Mutational analysis of a minibinder against a Stenotrophomonas DUF6911 protein

The surface covered by the binder was a face of beta strands and neighboring loops on a DUF6911 family protein from an unclassified Stenotrophomonas. On this face, the target's charged R14, K52, E63 and K67 lay among the nonpolar or aromatic L16, F48, Y50, V76 and W110, with R18, R80, Q145 and W146 in loops.

Wait-free identification of positions follows the two chains.

Target sequence: MSGSKRDAVVLEMRSLDRTMDPPARFVSQPDWSCVLTAIRDVFEKDGFVYLKVLAPVGSFVKEVSMKAIDGRYRVVVLTRSDDPKMAVLEWRQENDSDVMKQVRFGGDEWDVRTICTDISVAERVFKEVHDSGDIVDGLSCMKSQWDLG

Starting binder sequence: MDRRERRRRAVRRFIRELRELIEELEREGVDPDVVESRFDDVLIMAQDELDMPDSIYDRIKAQLAGLEGSPDEVQARRLKEMIEEFIEVLREYE

All structures and all changes in binding were computational predictions, and none was checked by experiment. The 94-residue binder engaged the target mainly through its second and third helices. Each candidate was built on the baseline, the best design up to that point, and compared with it. Mutations always refer to the binder.

The first candidate, D40H+D58M, underperformed the starting design in silico. In helix 2, D40 had rested against target R14 and formed a salt bridge with target K52, whereas histidine only grazed the surface. In helix 3, D58 gave up a hydrogen bond to target Q145, and the methionine lay against target V76. The lost salt bridge was a plausible cause, but the two mutations were not tested separately.

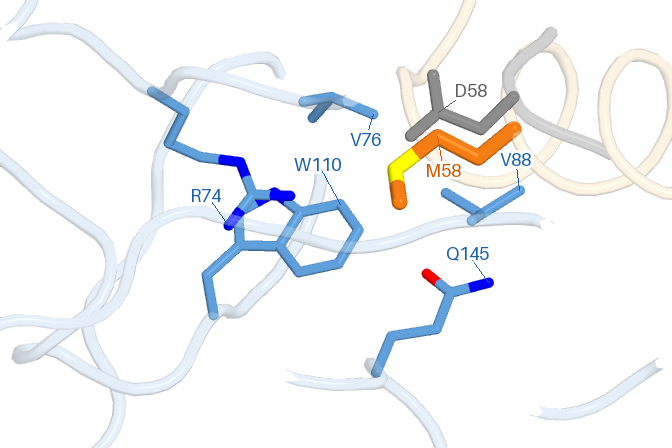
D58M near target V76, W110 and Q145, with the old side chain in gray, the new one in orange and target residues in blue. Only one of the repeated predictions is pictured each time, with dashes for its possible hydrogen bonds; the text goes by what most predictions agree on, which may be fewer bonds.

D58L produced a large predicted gain. Leucine also gave up the hydrogen bond to target Q145 and packed against target V76, while binder I44 and Y57 gained contact with target F48. Aspartate is costly to strip of water, so an uncharged side chain probably suited this partly nonpolar site better. This candidate became the baseline.

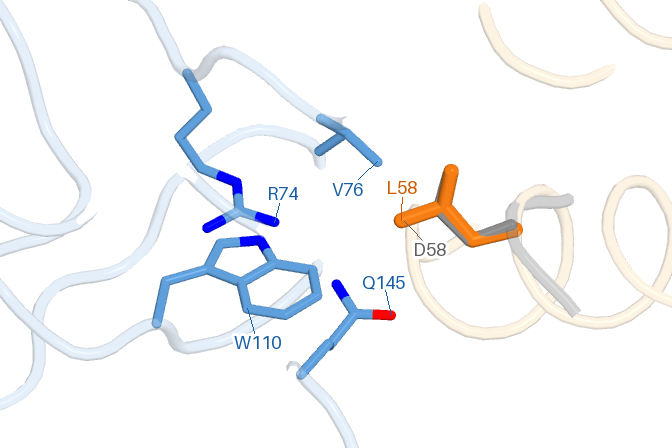
D58L beside target R74, V76, W110 and Q145.

With E23R+L58H, predicted binding was improved. Position 23, in helix 1, had no lasting contact with the target as either residue. Histidine at 58 kept the contact with target V76, extended it to V88, W110 and Q145, and restored a hydrogen bond to Q145. Its ring can both pack and hydrogen bond, which made it the likelier source of the gain, although an indirect effect of E23R could not be excluded. Both mutations were carried into the new baseline.

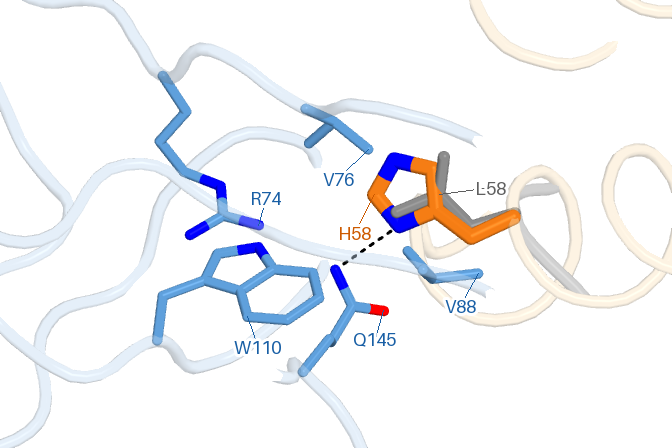
L58H among target V76, V88, W110 and Q145.

D41Y ranked lower than this baseline. The aspartate, in helix 2, had formed a salt bridge with target R14, and tyrosine lay against target A24 instead. Neighboring binder D40 also lost its packing against R14 and its hydrogen bond to target Y50. A small nonpolar contact apparently did not make up for the missing charge pair.

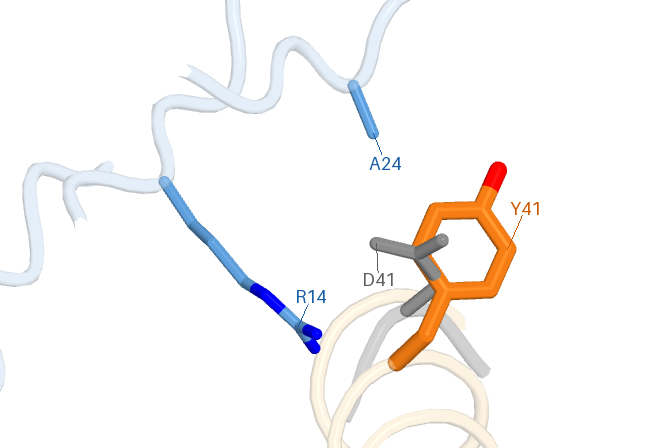
D41Y with target R14 and A24.

Y57H left predicted binding essentially unchanged. The helix 3 tyrosine had packed against target F48, whereas histidine formed a hydrogen bond with target Y50. One interaction may have offset the other, and the baseline retained tyrosine.

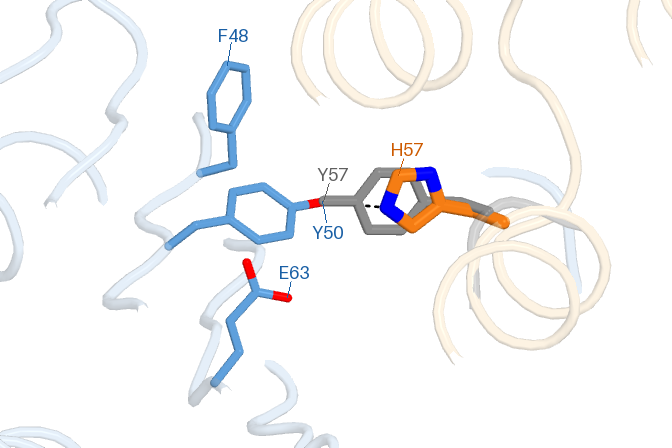
Y57H near target F48, Y50 and E63.

Y57T+H58L was predicted to destabilize the complex. Threonine, shorter than either ring tried at 57, left target F48 and found no other stable partner. Leucine at 58 retained only the contact with target V76, giving up V88, W110 and Q145. Either loss could have contributed, and both mutations were discarded.

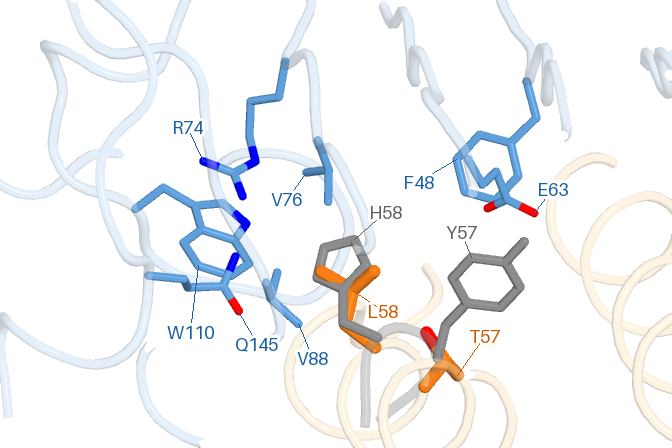
Y57T+H58L with target F48, V76, V88, W110 and Q145.

For D51N+R59D, the result was a large predicted loss. D51, in the loop between helices 2 and 3, had only brushed target G106 and G107, and asparagine still brushed G106. R59, in helix 3, had been in marginal contact with target W146, which aspartate did not maintain. Binder D40 lost its bonds to target R14 and Y50, but the small changes at the mutated sites did not explain so large an effect.

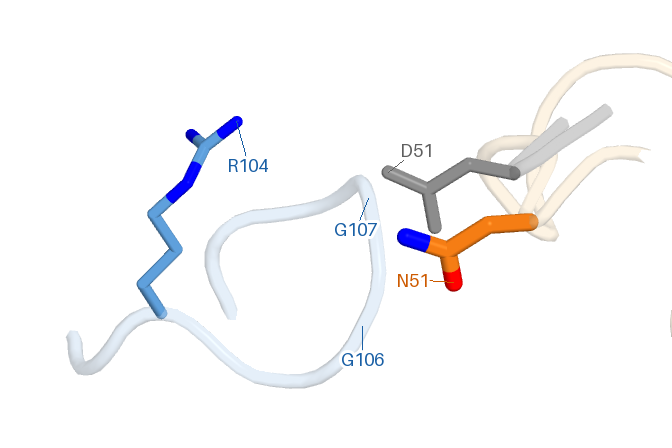
D51N beside target R104, G106 and G107.

S37N+D48E, both in helix 2, ranked far lower than the baseline. S37 had hydrogen bonded to target R14, including through the backbone, while the larger asparagine made only glancing contact with R14 and K52. Glutamate at 48 preserved the aspartate's packing against target L16 and R18 and its salt bridge to R18, and added a bridge to target K67. The contacts therefore pointed toward S37N, though neither mutation was isolated.

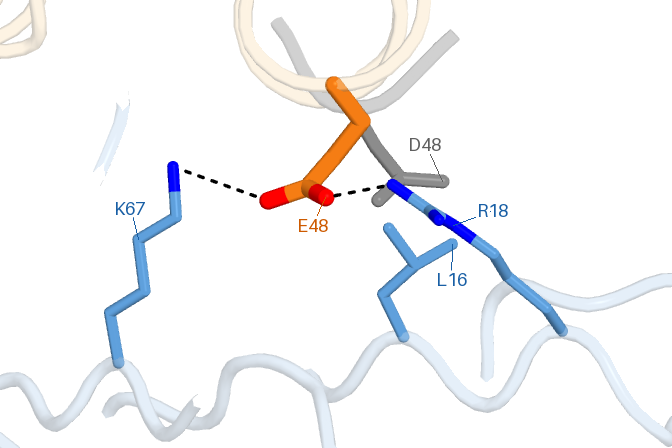
D48E with target L16, R18 and K67.

The candidate D40E+M52I ranked about level with the baseline. Glutamate kept the packing against target R14, the hydrogen bond to Y50 and the salt bridge to K52, but lost the bridge to R14. It also traded proximity to one target acid, E12, for another, E63. In the loop, M52 had scarcely reached target G106, and isoleucine made no persistent contact. Position 40 appeared to accept either acid, and neither mutation was kept.

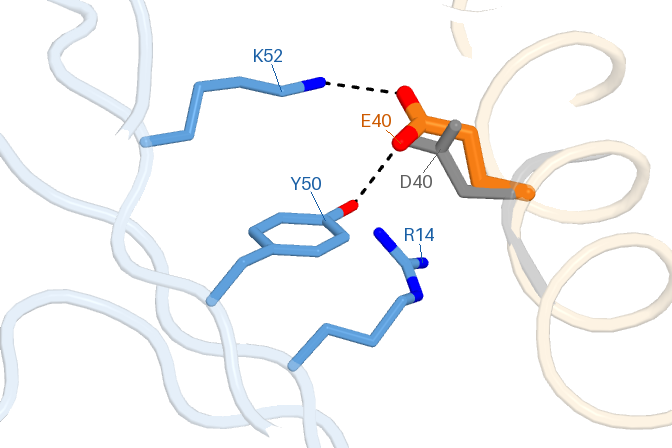
D40E with target R14, Y50 and K52.

I44S+P53I sharply reduced predicted binding. I44, in helix 2, had packed against target R14, L16, F48 and Y50, a patch that the small, polar serine could only skim. Loop residue P53 had lightly touched target G106, G107 and D108, and isoleucine lightly touched D108 alone. Lost hydrophobic packing was a reasonable explanation, but removing the proline may have mattered as well.

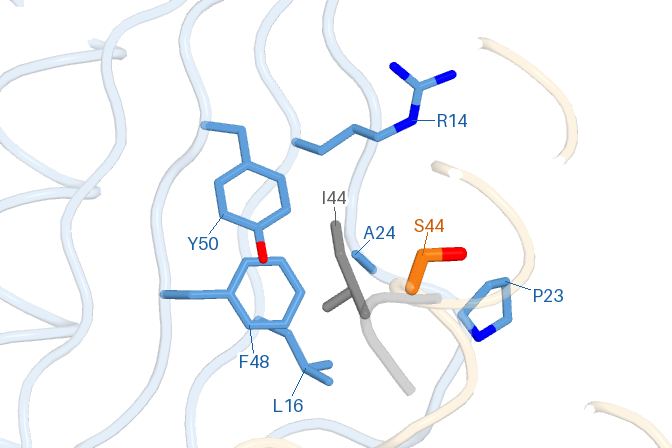
I44S over target R14, L16, F48 and Y50.

M45F+E68H underperformed in silico. Phenylalanine at 45, in helix 2, packed against target A24 just as methionine had. E68, in the loop after helix 3, had formed salt bridges with target K62 and R80, and histidine kept neither, merely grazing target D82. The binder also shifted on the target, and its S37 lost hydrogen bonding to target R14. The missing acid may have loosened this end of the interface, although the bulkier ring at 45 could also have moved the binder.

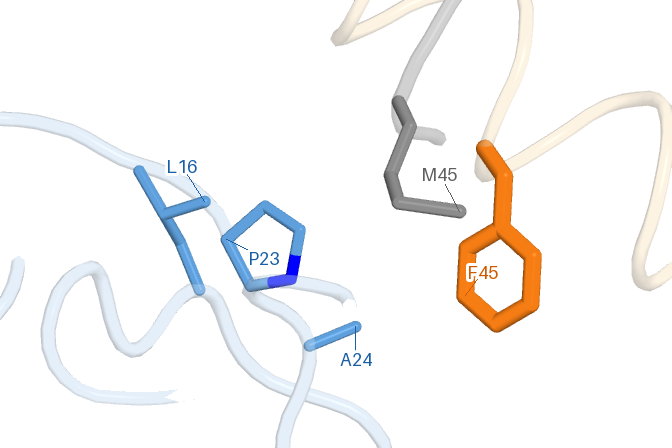
M45F near target L16, P23 and A24.

R59D on its own was predicted to destabilize the complex strongly, so it could have accounted for the earlier result with D51N+R59D. Again, the only direct contact lost was the faint one with target W146, too little to explain the outcome. The charge reversal may have disturbed helix 3 or its electrostatic surroundings, since aspartate favors helices less than arginine and binder D54 lay nearby.

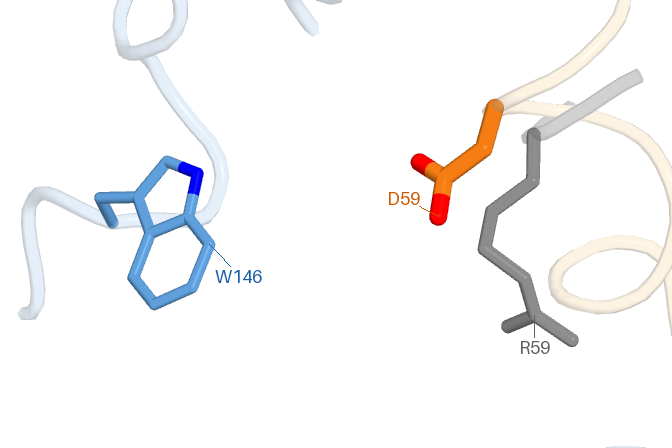
R59D beside target W146.

Q47N+P53V gave a large predicted loss. Q47, in helix 2, had been at the edge of contact with target K67, whereas asparagine hydrogen bonded to it and packed against target F48. Valine at 53 packed against target G107, which proline had only brushed. Both sites thus gained contact, but binder M45 lost its packing against target A24, and binder D48 its packing against target R18. The new contacts may have come at the expense of the overall fit.

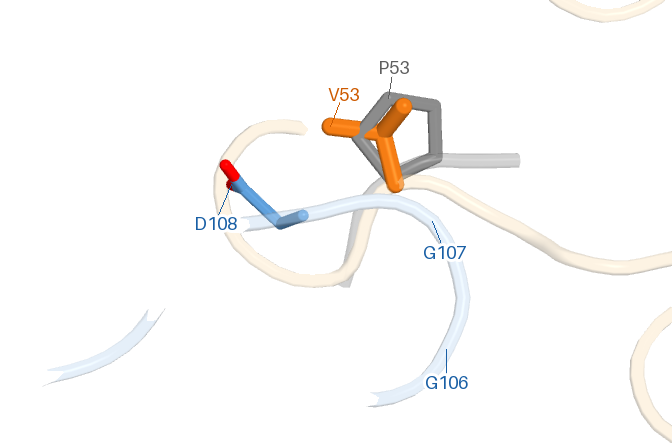
P53V next to target G106, G107 and D108.

With D41E+A62Q, predicted binding was effectively unchanged. Glutamate preserved the salt bridge to target R14 and added packing against R14 and A24, although binder D40 lost its own bridge to that arginine. In helix 3, the change from alanine to glutamine exchanged contact with target W146 for target A87. The result was consistent with charge mattering more than length at 41, and the baseline stayed as it was.

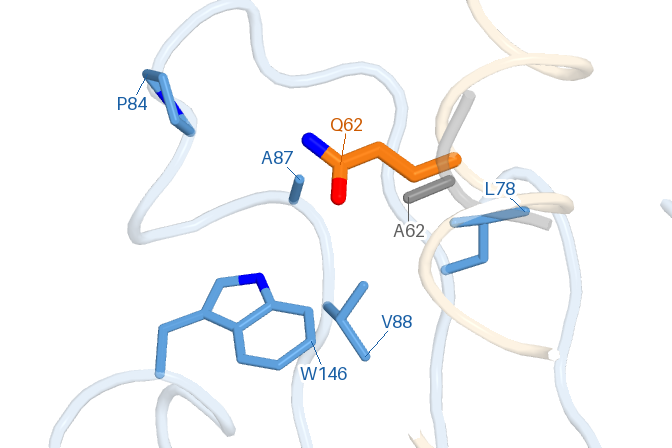
A62Q near target L78, A87, V88 and W146.

D41P ranked far lower. Proline made no stable contact with the target, so the salt bridge to R14 disappeared, along with the hydrogen bonds from binder S37 to R14 and from binder D40 to target Y50. Like tyrosine, proline removed the charge. It also lacks the backbone NH needed within a helix, and distortion of helix 2 may explain why it fared worse.

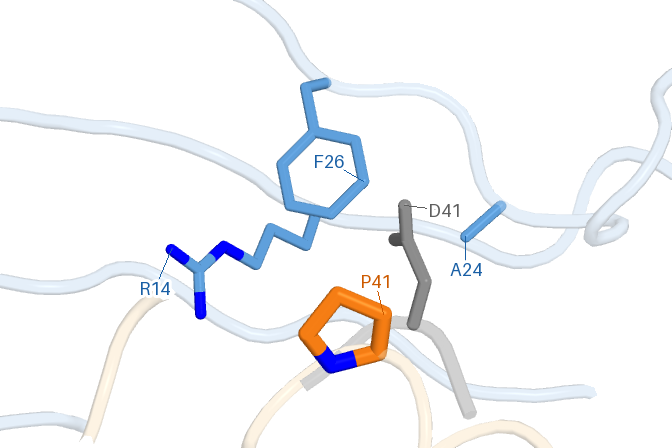
D41P with target R14, A24 and F26.

P53V alone greatly reduced predicted binding. Valine packed against target K67, F105 and W110, a closer engagement than proline's light touch on the target's G106 to D108 loop. However, binder S37 and D40 both lost interactions with target R14. Every candidate that replaced P53 fell far below the baseline, which suggested that the rigid proline helped set the turn into helix 3 and so the placement of both helices.

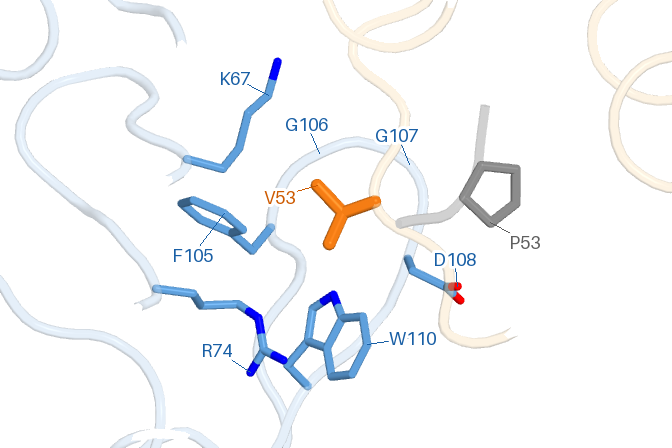
P53V among target K67, F105, G107 and W110.

The best design overall was the one obtained with E23R+L58H, which differed from the starting sequence by E23R+D58H. It ranked far higher than the start, and its interface was predicted with confidence.

Final binder sequence: MDRRERRRRAVRRFIRELRELIRELEREGVDPDVVESRFDDVLIMAQDELDMPDSIYHRIKAQLAGLEGSPDEVQARRLKEMIEEFIEVLREYE

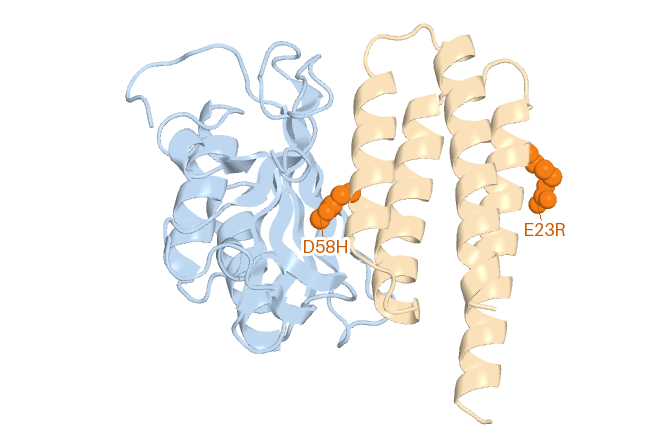
The final complex, with the target in pale blue, the binder in pale orange and the side chains that differ from the start as orange spheres.

Taken together, the predictions favored an uncharged residue at binder position 58 that packed against target V76, with histidine, which also reached W110 and hydrogen bonded to Q145, present in the best design. On helix 2, they favored acids at 40 and 41 facing target K52 and R14, and a ring was preferred at 57 in helix 3, near target F48 and Y50. Evidence from paired mutations, and therefore less certain, supported a small hydrogen-bonding serine at 37, a hydrophobic side chain at 44 over target L16, F48 and Y50, and an acid at 68 for target K62 and R80. The acid at 48 paired with target R18 but was never removed. The predictions argued against tyrosine or proline at 41, aspartate at 58 or 59, and replacing P53 with a branched hydrophobic residue, even where that added contact with the target.